# Designing an antibody Fv against a YdhG-like protein

The target is a YdhG-like domain-containing protein from Flavobacteriia.

Target sequence: MVNKTQPNNEPVVTYLNTIEPQQKRQDCLRLLEIMEDVMGEKARMWGDMIGVGTYHYKYETGREGDFFIIGFAPRSKNISIYATAYNEQLDKKKADLGKVKLGKSCIYINKLSDISEDKLRVVLKESIIINKERYP

Starting Fv, with heavy and light chains each numbered sequentially: VH: QVQLVQSGAELKKPGASVKLSCKASGYTSPGLSISWVKQATGQGLEWIGEIDPPLGDTYYNEKFKGRATLTADKSTSTAYMELRSLRSEDSAVYFCARTDLLTDSSIWGTGTTVTVSS VL: DIQMTQSPSSLSASVGDRVTITCKASDHTNYPVAWYQQKPGQAPRLLISGDGELETGVPSRFSGSGTGKDYTLTISSLQPEDFATYYCQQLYRYSWTFGGGTKVEIK

The two are predicted to dock like this:
């Protein structure tokens, strides 16, 4: 049975050091550094994802939960970057990062050198602001 | 485990309206974007529109603008699609689908059959 | 604005064959492509999500690839249960676009 994604206490760096090949491992360690710097908090493991920050959602039916605000996950074919907030202006900035594919809220990259780190920081900061406005 | 429960089959006359429902149950993850998709018998899949309940934003296929209205009730986790001025070409199965904002994966309801006949 | 032209519209193949289905985007785009299987009377079943991963429970004989405007779904060794219609979908936040579908018939 597949467990729901929850935060855990597994050291993030320990997990990332298992990632192959070396280039992908280095990219993930750099992403960790960028995201912790942008958020001003340490990351946590959320299942097989690395997340920074936490927000709470609750519906009137009593459905609720916590989730991370920004994050990433190494995947078999790419790296998924979670800047989950969206609006038209932010989506244009996501598209301007470099060589990316854009899902509904995810940014997919093959390697970190395919995008601008400075532009990534802007996208992440704006995503955090929008998330906090939507989920106070 | 997540399920999308759709309302039952509808039989309508031309010119009438129909309002279909899609209720999500058993799920706690964020991002409850709901899309609606039409499939006429023997035809492909046609996107009608999407509602993003946290913001209330709606997006429509131009073909359906002015006739389709998407709404949501966060308190019951139910999305609605109303289609007005029904024609025989609107006879189809209508699916709702929920998209996971982290993976772009989707979960689909089993569909609601709408039949428009005189 | 983006159209997905899916080909072929139908094909017949034998069990064990390698089957390739293609979708071509009308313009270059940064948006990923998902693939669905649909059997008669059922809702579409997601095979490959926008993050490029196989969905849970999807056999490894299914794979997706893409470059530029061209996307493919490959079934490496067709099985009897793979008789179905397959759709590509481009994921764009403000609109979804489906290919026209490919009906796979087993002979």
């Amino acid at each position: 049975m597949v467990n729901k994604t929850q935060p855990n206490n597994e050291p993030v760096v320990t997990y990332l050091n298992t990632i192959e090949p070396q280039q992908k491992r280095q990219d993930c360690l750099r992403l960790l550094e960028i995201m912790e710097d942008v958020m001003g908090e340490k990351a946590r493991m959320w299942g097989d994802m690395i997340g920074v920050g936490t927000y709470h959602y609750k519906y009137e039916t009593g459905r609720e939960g916590d989730f991370f605000i920004i994050g990433f996950a190494p995947r078999s074919k790419n790296i998924s970057i979670y800047a989950t907030a969206y609006n038209e202006q932010l989506d244009k900035k996501k598209a301007d990062l470099g060589k990316v594919k854009l899902g509904k809220s995810c940014i997919y990259i093959n390697k970190l050198s395919d995008i601008s780190e400075d532009k990534l920081r802007v996208v992440l900061k704006e995503s955090i602001i929008i998330n906090k406005e939507r989920y106070p | 485990q997540v399920q999308l429960v759709q309302s039952g089959a509808e039989l309508k006359k031309p010119g009438a309206s129909v309002k279909l429902s899609c209720k999500a149950s058993g799920y706690t993850s964020p991002g409850l974007s709901i899309s609606w998709v039409k499939q006429a018998t023997g035809q492909g899949l046609e996107w009608i529109g999407e509602i993003d309940p946290p913001l209330g934003d709606t997006y429509y296929n131009e073909k359906f603008k002015g006739r389709a209205t998407l709404t949501a009730d966060k308190s019951t986790s139910t999305a609605y699609m109303e289609l007005r001025s029904l024609r025989s070409e609107d006879s189809a199965v209508y699916f709702c689908a929920r998209t996971d904002l982290l993976t772009d994966s989707s979960i689909w309801g089993t569909g609601t059959t709408v039949t428009v006949s005189s | 604005d983006i159209q997905m032209t899916q080909s072929p519209s139908s094909l017949s193949a034998s069990v064990g064959d390698r089957v390739t289905i293609t979708c071509k985007a009308s313009d270059h785009t940064n948006y990923p492509v998902a693939w669905y299987q649909q059997k008669p009377g059922q809702a579409p079943r997601l095979l490959i999500s926008g993050d490029g991963e196989l969905e849970t429970g999807v056999p490894s004989r299914f794979s997706g690839s893409g470059t530029g405007k061209d996307y493919t779904l490959t079934i490496s060794s067709l099985q009897p249960e793979d008789f179905a219609t397959y759709y590509c979908q481009q994921l764009y936040r403000y609109s979804w676009t489906f290919g026209g579908g490919t009906k796979v018939e087993i002979k």

All structures and binding outcomes here are computational predictions, and none has been measured.

## Asparagine in place of heavy Ser29

This candidate performs about the same as the starting design in silico. In CDR-H1, serine only grazes target Tyr57, and asparagine only grazes target Asn3 and Thr5. Neither small polar side chain finds a firm partner, and the start remains the running best.

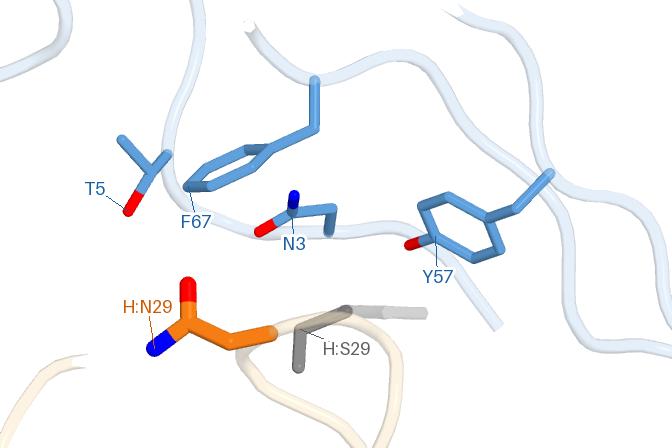
Asparagine (orange) in place of heavy Ser29 (gray), with target Asn3, Thr5, Tyr57 and Phe67 in blue. Each close-up shows one of several predicted models, with close polar atoms joined by dashes; the text counts only contacts that most of the models share.

## Aspartate in place of heavy Ser29

The computed result is essentially a tie. Aspartate rests against target Phe67, and light Glu53 gains a hydrogen bond to the backbone of target Lys77. These additions bring no clear advantage, so serine stays.

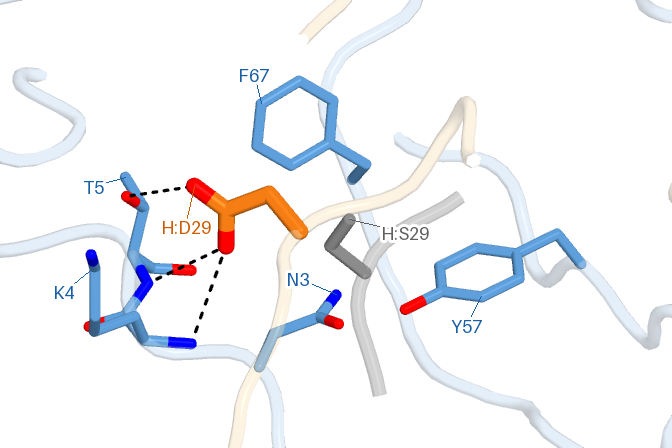
Aspartate in place of heavy Ser29, with target Asn3, Lys4, Thr5, Tyr57 and Phe67.

## Threonine in place of heavy Asp52

In silico, this candidate keeps level with the running best and is not adopted. The CDR-H2 aspartate lies against target Tyr86 and hydrogen-bonds to it, whereas threonine hardly reaches it. Heavy Leu102 also loses target Met49, but a new backbone-to-backbone hydrogen bond between heavy Leu101 and target Ser105 may compensate.

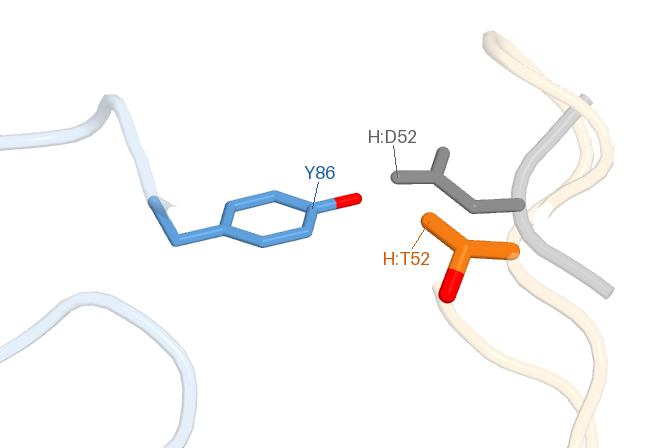
Threonine in place of heavy Asp52, with target Tyr86.

## Valine in place of light Pro32

Valine outperforms the running best in silico by a wide margin. The CDR-L1 proline sits against target Leu102 and Gly103. Valine contacts target Leu102 and Tyr108, and its backbone hydrogen-bonds with that leucine's backbone. Proline lacks an amide hydrogen and restricts the main chain, so valine plausibly allows this pairing while keeping a nonpolar surface.

Elsewhere, heavy Pro54 meets target Tyr59, and light Thr29 loses its backbone bond to target Lys101. This candidate becomes the running best.

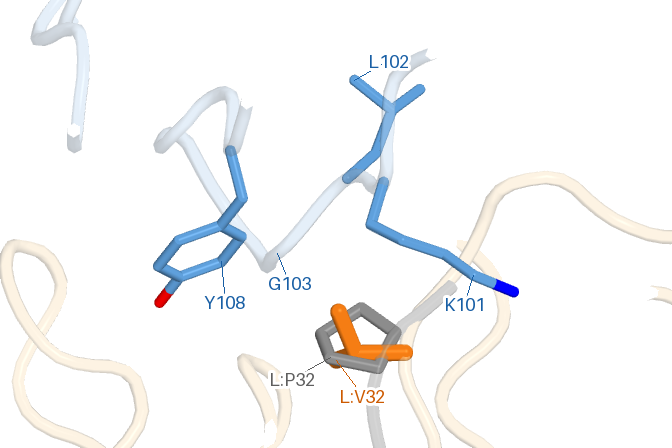
Valine in place of light Pro32, with target Lys101, Leu102, Gly103 and Tyr108.

## Asparagine in place of light Asp51

Predicted performance hardly moves. Both CDR-L2 residues lean on target Tyr108, and asparagine adds a hydrogen bond from its backbone to target Asn78. The negative charge appears dispensable here, though the running best keeps aspartate.

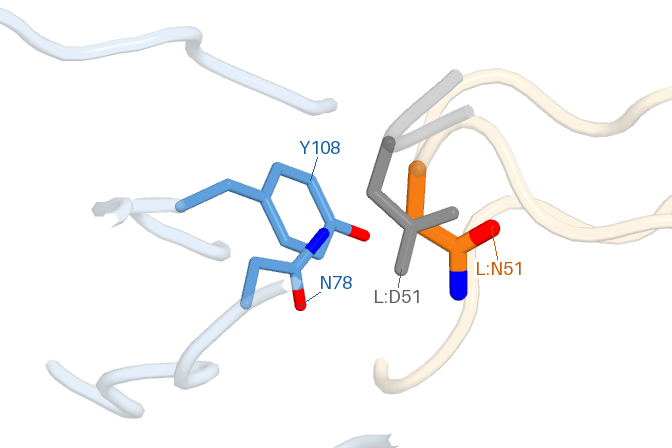
Asparagine in place of light Asp51, with target Asn78 and Tyr108.

## Alanine in place of heavy Leu102, isoleucine in place of light Asp51

The pair underperforms in silico and is dropped. In CDR-H3, leucine spans a hydrophobic patch of target Met49, Phe67 and Tyr82. Alanine packs only against the methionine, although its backbone bonds to the tyrosine. The light-chain isoleucine keeps target Tyr108 and adds Lys101, while heavy Leu101 moves its packing from target Lys104 to Phe67 and Ser105.

Poorer coverage of the patch is a reasonable explanation, but neither replacement is tested alone.

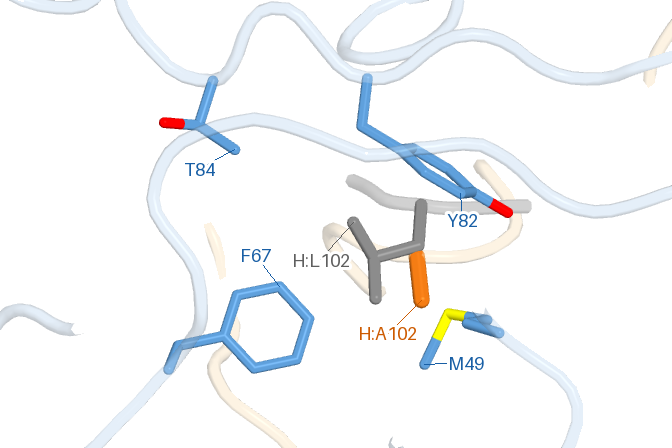
Alanine in place of heavy Leu102, with target Met49, Phe67, Tyr82 and Thr84.

## Tyrosine in place of heavy Ser29, glycine in place of light Thr29

Together these roughly match the running best in silico, and neither is kept. In the current model, heavy Ser29 touches target Phe67 and bonds through its backbone to target Arg63. Tyrosine retains only the Phe67 contact. Light Thr29 has no consistent partner, and glycine merely brushes target Lys101, so little seems at stake there.

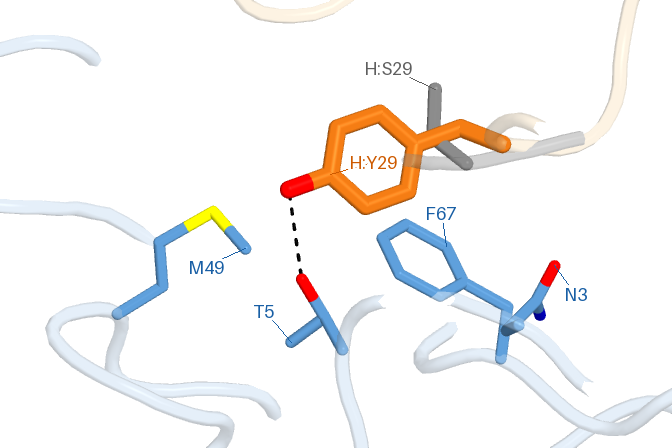
Tyrosine in place of heavy Ser29, with target Asn3, Thr5, Met49 and Phe67.

## Isoleucine in place of heavy Thr28

The prediction is about unchanged, and threonine stays. This CDR-H1 position trades a backbone hydrogen bond to target Thr5 for nonpolar contact with target Tyr59. Meanwhile, heavy Pro54 loses that same tyrosine, suggesting that contacts are redistributed with little net gain.

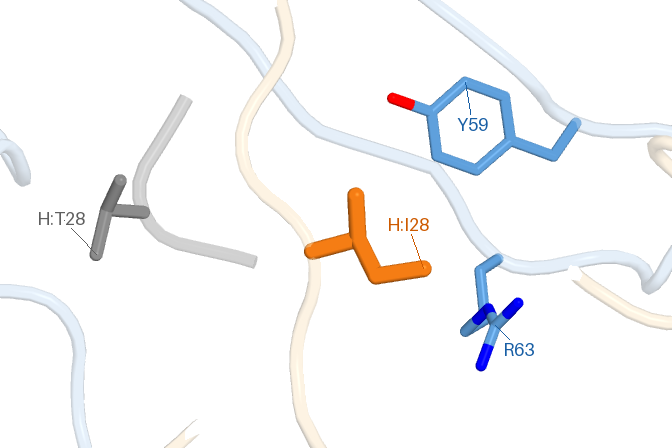
Isoleucine in place of heavy Thr28, with the old binder overlaid on the new pose beside target Tyr59 and Arg63.

## Lysine in place of heavy Gly31

This candidate outperforms the running best in silico and takes its place. The CDR-H1 glycine only skims target Tyr59 and Arg63, whereas lysine settles against target Thr84. No salt bridge appears for the new residue, so its reach may matter more than its charge. Target Lys104 also gains a hydrogen bond from heavy Ser33 and contact with light Trp96, so some of the benefit may be indirect.

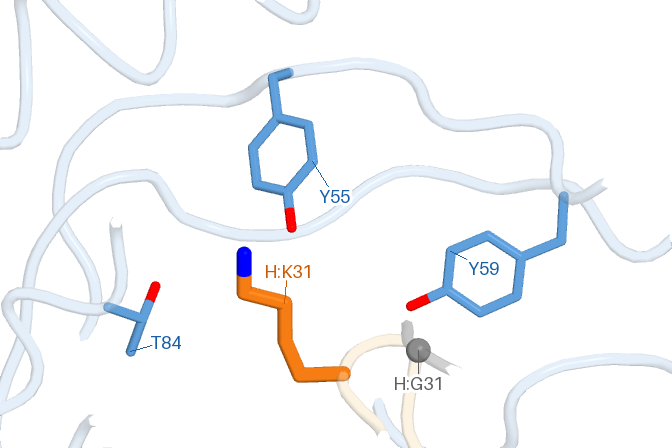
Lysine in place of heavy Gly31, with target Tyr55, Tyr59 and Thr84.

## Asparagine in place of heavy Ser29, glutamate in place of heavy Leu101

In silico the combination outperforms the running best, and both replacements are carried forward. Serine at this stage just brushes target Asn3, while asparagine lies against target Phe67. In CDR-H3, glutamate preserves leucine's packing against target Lys104 and bonds to target Ser105 through its side chain, where leucine uses its backbone. A carboxylate on a flexible stem plausibly suits this polar, positive spot.

Heavy Leu55, Asp57 and Leu102 gain contacts with target Tyr135, Tyr86 and Tyr82, respectively, while light Arg93 loses a salt bridge to target Asp91. Asparagine alone is neutral in the starting design, but that background differs, so the credit belongs to the pair.

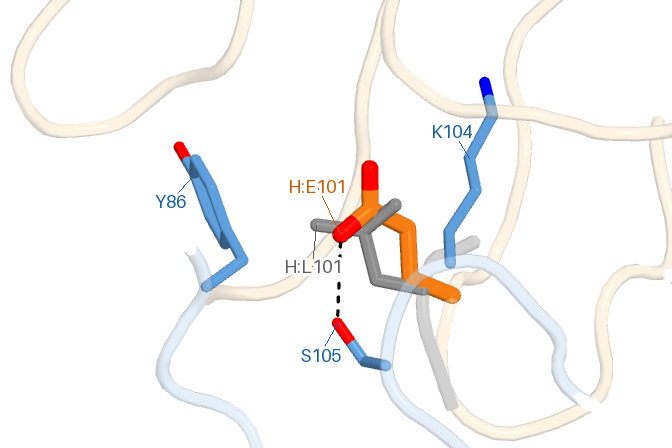
Glutamate in place of heavy Leu101, with target Tyr86, Lys104 and Ser105.

## Arginine in place of heavy Ser33

Arginine underperforms severely in silico and is discarded. The small CDR-H1 serine has only glancing contact with target Lys104. Arginine hydrogen-bonds to target Tyr86 but presses its positive charge close to that lysine. Repulsion and crowding probably outweigh the new bond, and heavy-chain contacts with target Tyr59, Phe67 and Tyr135 are lost too.

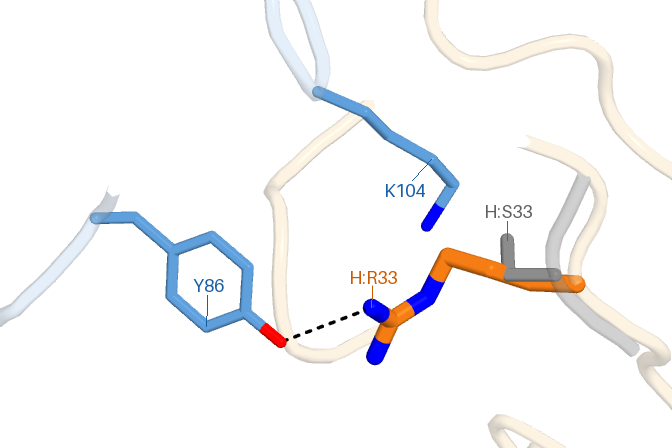
Arginine in place of heavy Ser33, with target Tyr86 and Lys104.

## Tyrosine in place of heavy Pro30

This candidate falls far below the running best in silico. Proline nestles against target Tyr57 and Phe67, and tyrosine holds only the latter. Nearby, heavy Tyr27 loses target Tyr59 and heavy Asn29 loses target Phe67. The compact, rigid proline may shape CDR-H1 to this aromatic surface, and it is retained.

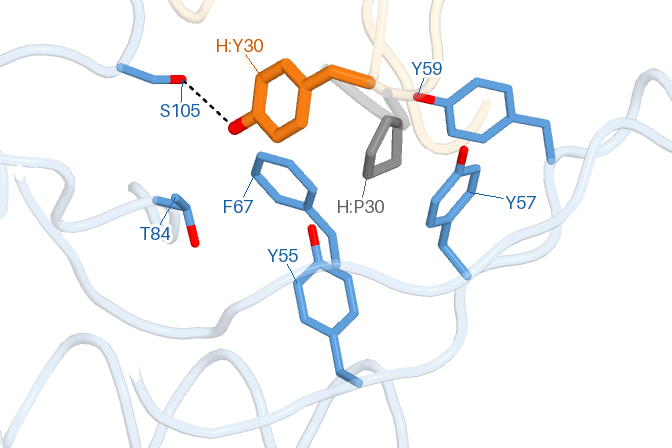
Tyrosine in place of heavy Pro30, with target residues including Tyr55, Tyr57, Tyr59 and Phe67.

## Phenylalanine in place of heavy Leu102

The computed outcome is a large loss, so leucine stays. Phenylalanine keeps leucine's contacts with target Met49, Phe67 and Tyr82 and even adds Phe68, so the local contacts do not explain the result. Farther off, heavy Asp57 loses its salt bridge to target Arg134, and light Trp96 leaves target Lys104. The larger ring may disturb the wider fit.

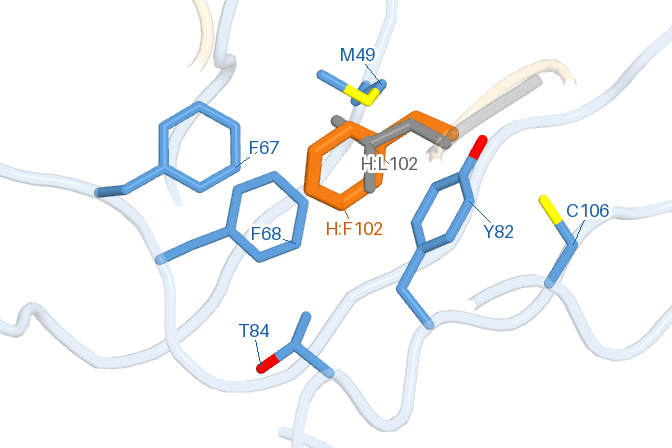
Phenylalanine in place of heavy Leu102, with target residues including Met49, Phe67, Phe68 and Tyr82.

## Valine in place of heavy Pro54, aspartate in place of heavy Glu101

These replacements underperform in silico and are set aside. The CDR-H2 proline touches target Tyr59 and Tyr135, but valine reaches only Tyr59. Aspartate forms a salt bridge with target Lys104, yet bonds to target Ser105 through the backbone instead of the side chain. Heavy Asp52 and Asp57 also lose their hydrogen bonds to target Tyr86. The losses seem to outweigh the salt bridge, though either replacement could be responsible.

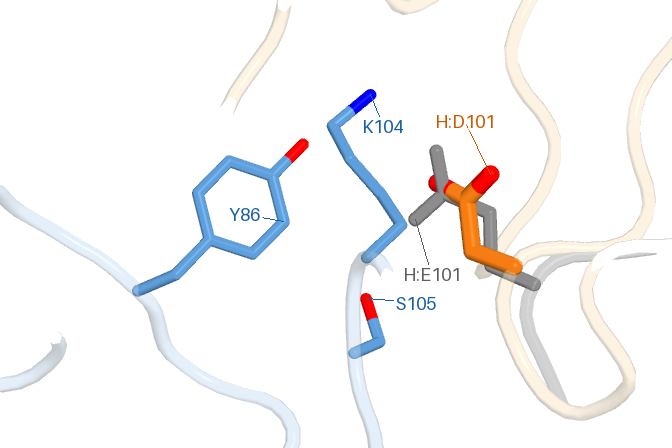
Aspartate in place of heavy Glu101, with target Tyr86, Lys104 and Ser105.

## Isoleucine in place of heavy Thr99

By a wide margin, isoleucine underperforms in silico and is not kept. It packs against target Lys104, which the CDR-H3 threonine now scarcely reaches. However, heavy Asn29, Leu55 and Asp57 lose contacts with target Phe67, Tyr135 and Tyr86, respectively. Extra nonpolar bulk beside the lysine may unsettle the neighbouring loops.

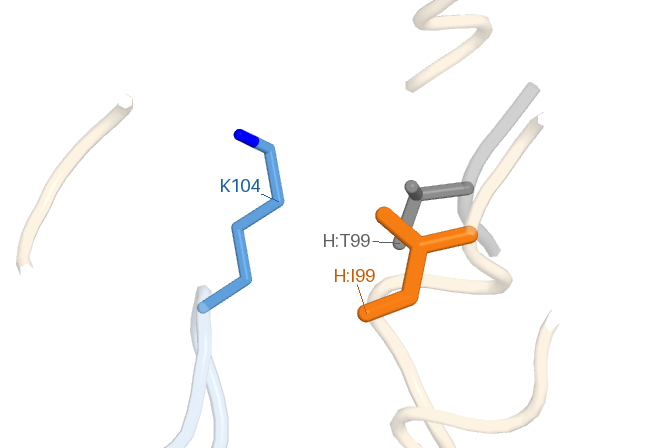
Isoleucine in place of heavy Thr99, with target Lys104.

## Asparagine in place of heavy Glu50

This candidate is about even with the running best in silico, and glutamate remains. Neutral asparagine gives up this CDR-H2 position's salt bridge to target Lys104. Heavy Asp52 and Glu101 form salt bridges to the lysine instead, which probably cushions the loss even though positive light Arg93 comes close to it.

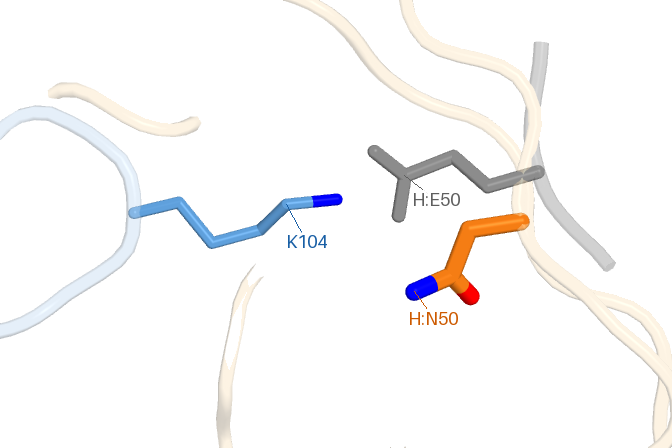
Asparagine in place of heavy Glu50, with target Lys104.

## Phenylalanine in place of heavy Asn29, histidine in place of light Arg93

In silico the pair greatly underperforms, and neither is adopted. Phenylalanine loses asparagine's contact with target Phe67 and finds no stable substitute. In CDR-L3, arginine lies against target Tyr86 and hydrogen-bonds to target Ser105 and the Lys104 backbone. The shorter histidine engages target Asp91 instead. The whole pose shifts, perhaps because these anchors are gone, and the effects of the two replacements cannot be separated.

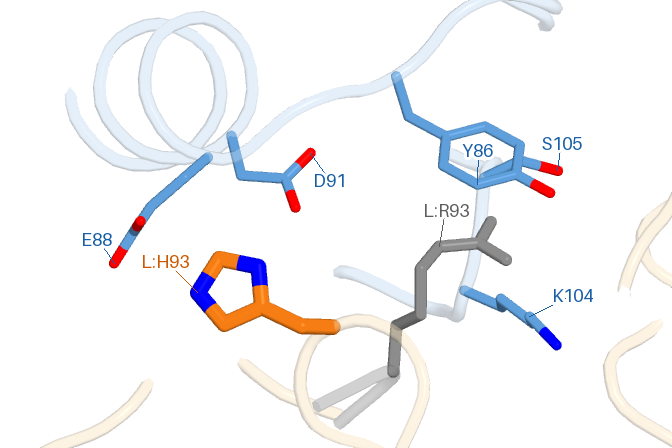
Histidine in place of light Arg93, with target Tyr86, Glu88, Asp91, Lys104 and Ser105.

## The resulting design

The overall best carries valine in place of light Pro32, lysine in place of heavy Gly31, asparagine in place of heavy Ser29 and glutamate in place of heavy Leu101. It far outperforms the start in silico, and its interface is predicted with confidence.

Final sequences: VH: QVQLVQSGAELKKPGASVKLSCKASGYTNPKLSISWVKQATGQGLEWIGEIDPPLGDTYYNEKFKGRATLTADKSTSTAYMELRSLRSEDSAVYFCARTDELTDSSIWGTGTTVTVSS VL: DIQMTQSPSSLSASVGDRVTITCKASDHTNYVVAWYQQKPGQAPRLLISGDGELETGVPSRFSGSGTGKDYTLTISSLQPEDFATYYCQQLYRYSWTFGGGTKVEIK

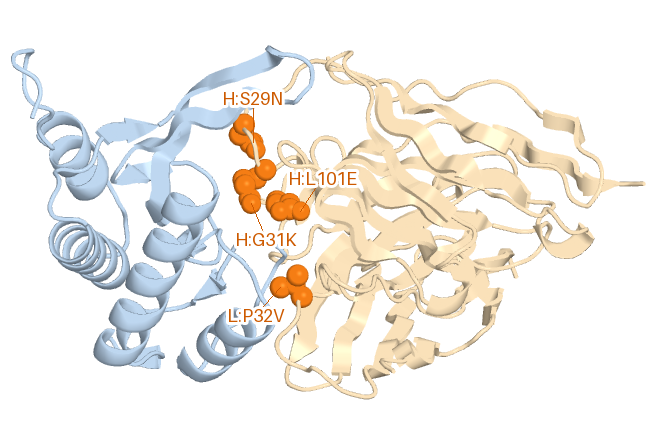
The final complex, with the target pale blue, the binder pale orange and side chains that differ from the start as orange spheres.

## What this target wants from a binder

The predictions favor a close fit to the target loop from Lys101 to Ser105. The largest gain comes at light position 32, from a small hydrophobic residue whose backbone can pair with target Leu102. Around target Lys104 and Ser105, the favored design places acidic heavy Glu50, Glu101 and Asp104, along with the long hydrogen-bond donor light Arg93. The salt bridge from heavy Glu50 appears replaceable when nearby acids take over.

On the target's aromatic surfaces, the models favor compact nonpolar residues: leucine at heavy 102, proline at heavy 30 and, less certainly, proline at heavy 54. At heavy 31, they prefer lysine, which reaches target Thr84, to glycine. Heavy 29 tolerates several polar side chains.

The predictions argue against a bulky positive residue at heavy 33, added hydrophobic bulk at heavy 99, and the aromatic replacements at heavy 30 and 102. Each comes with lost contacts elsewhere, so a new local contact needs to be judged against the fit of the whole interface.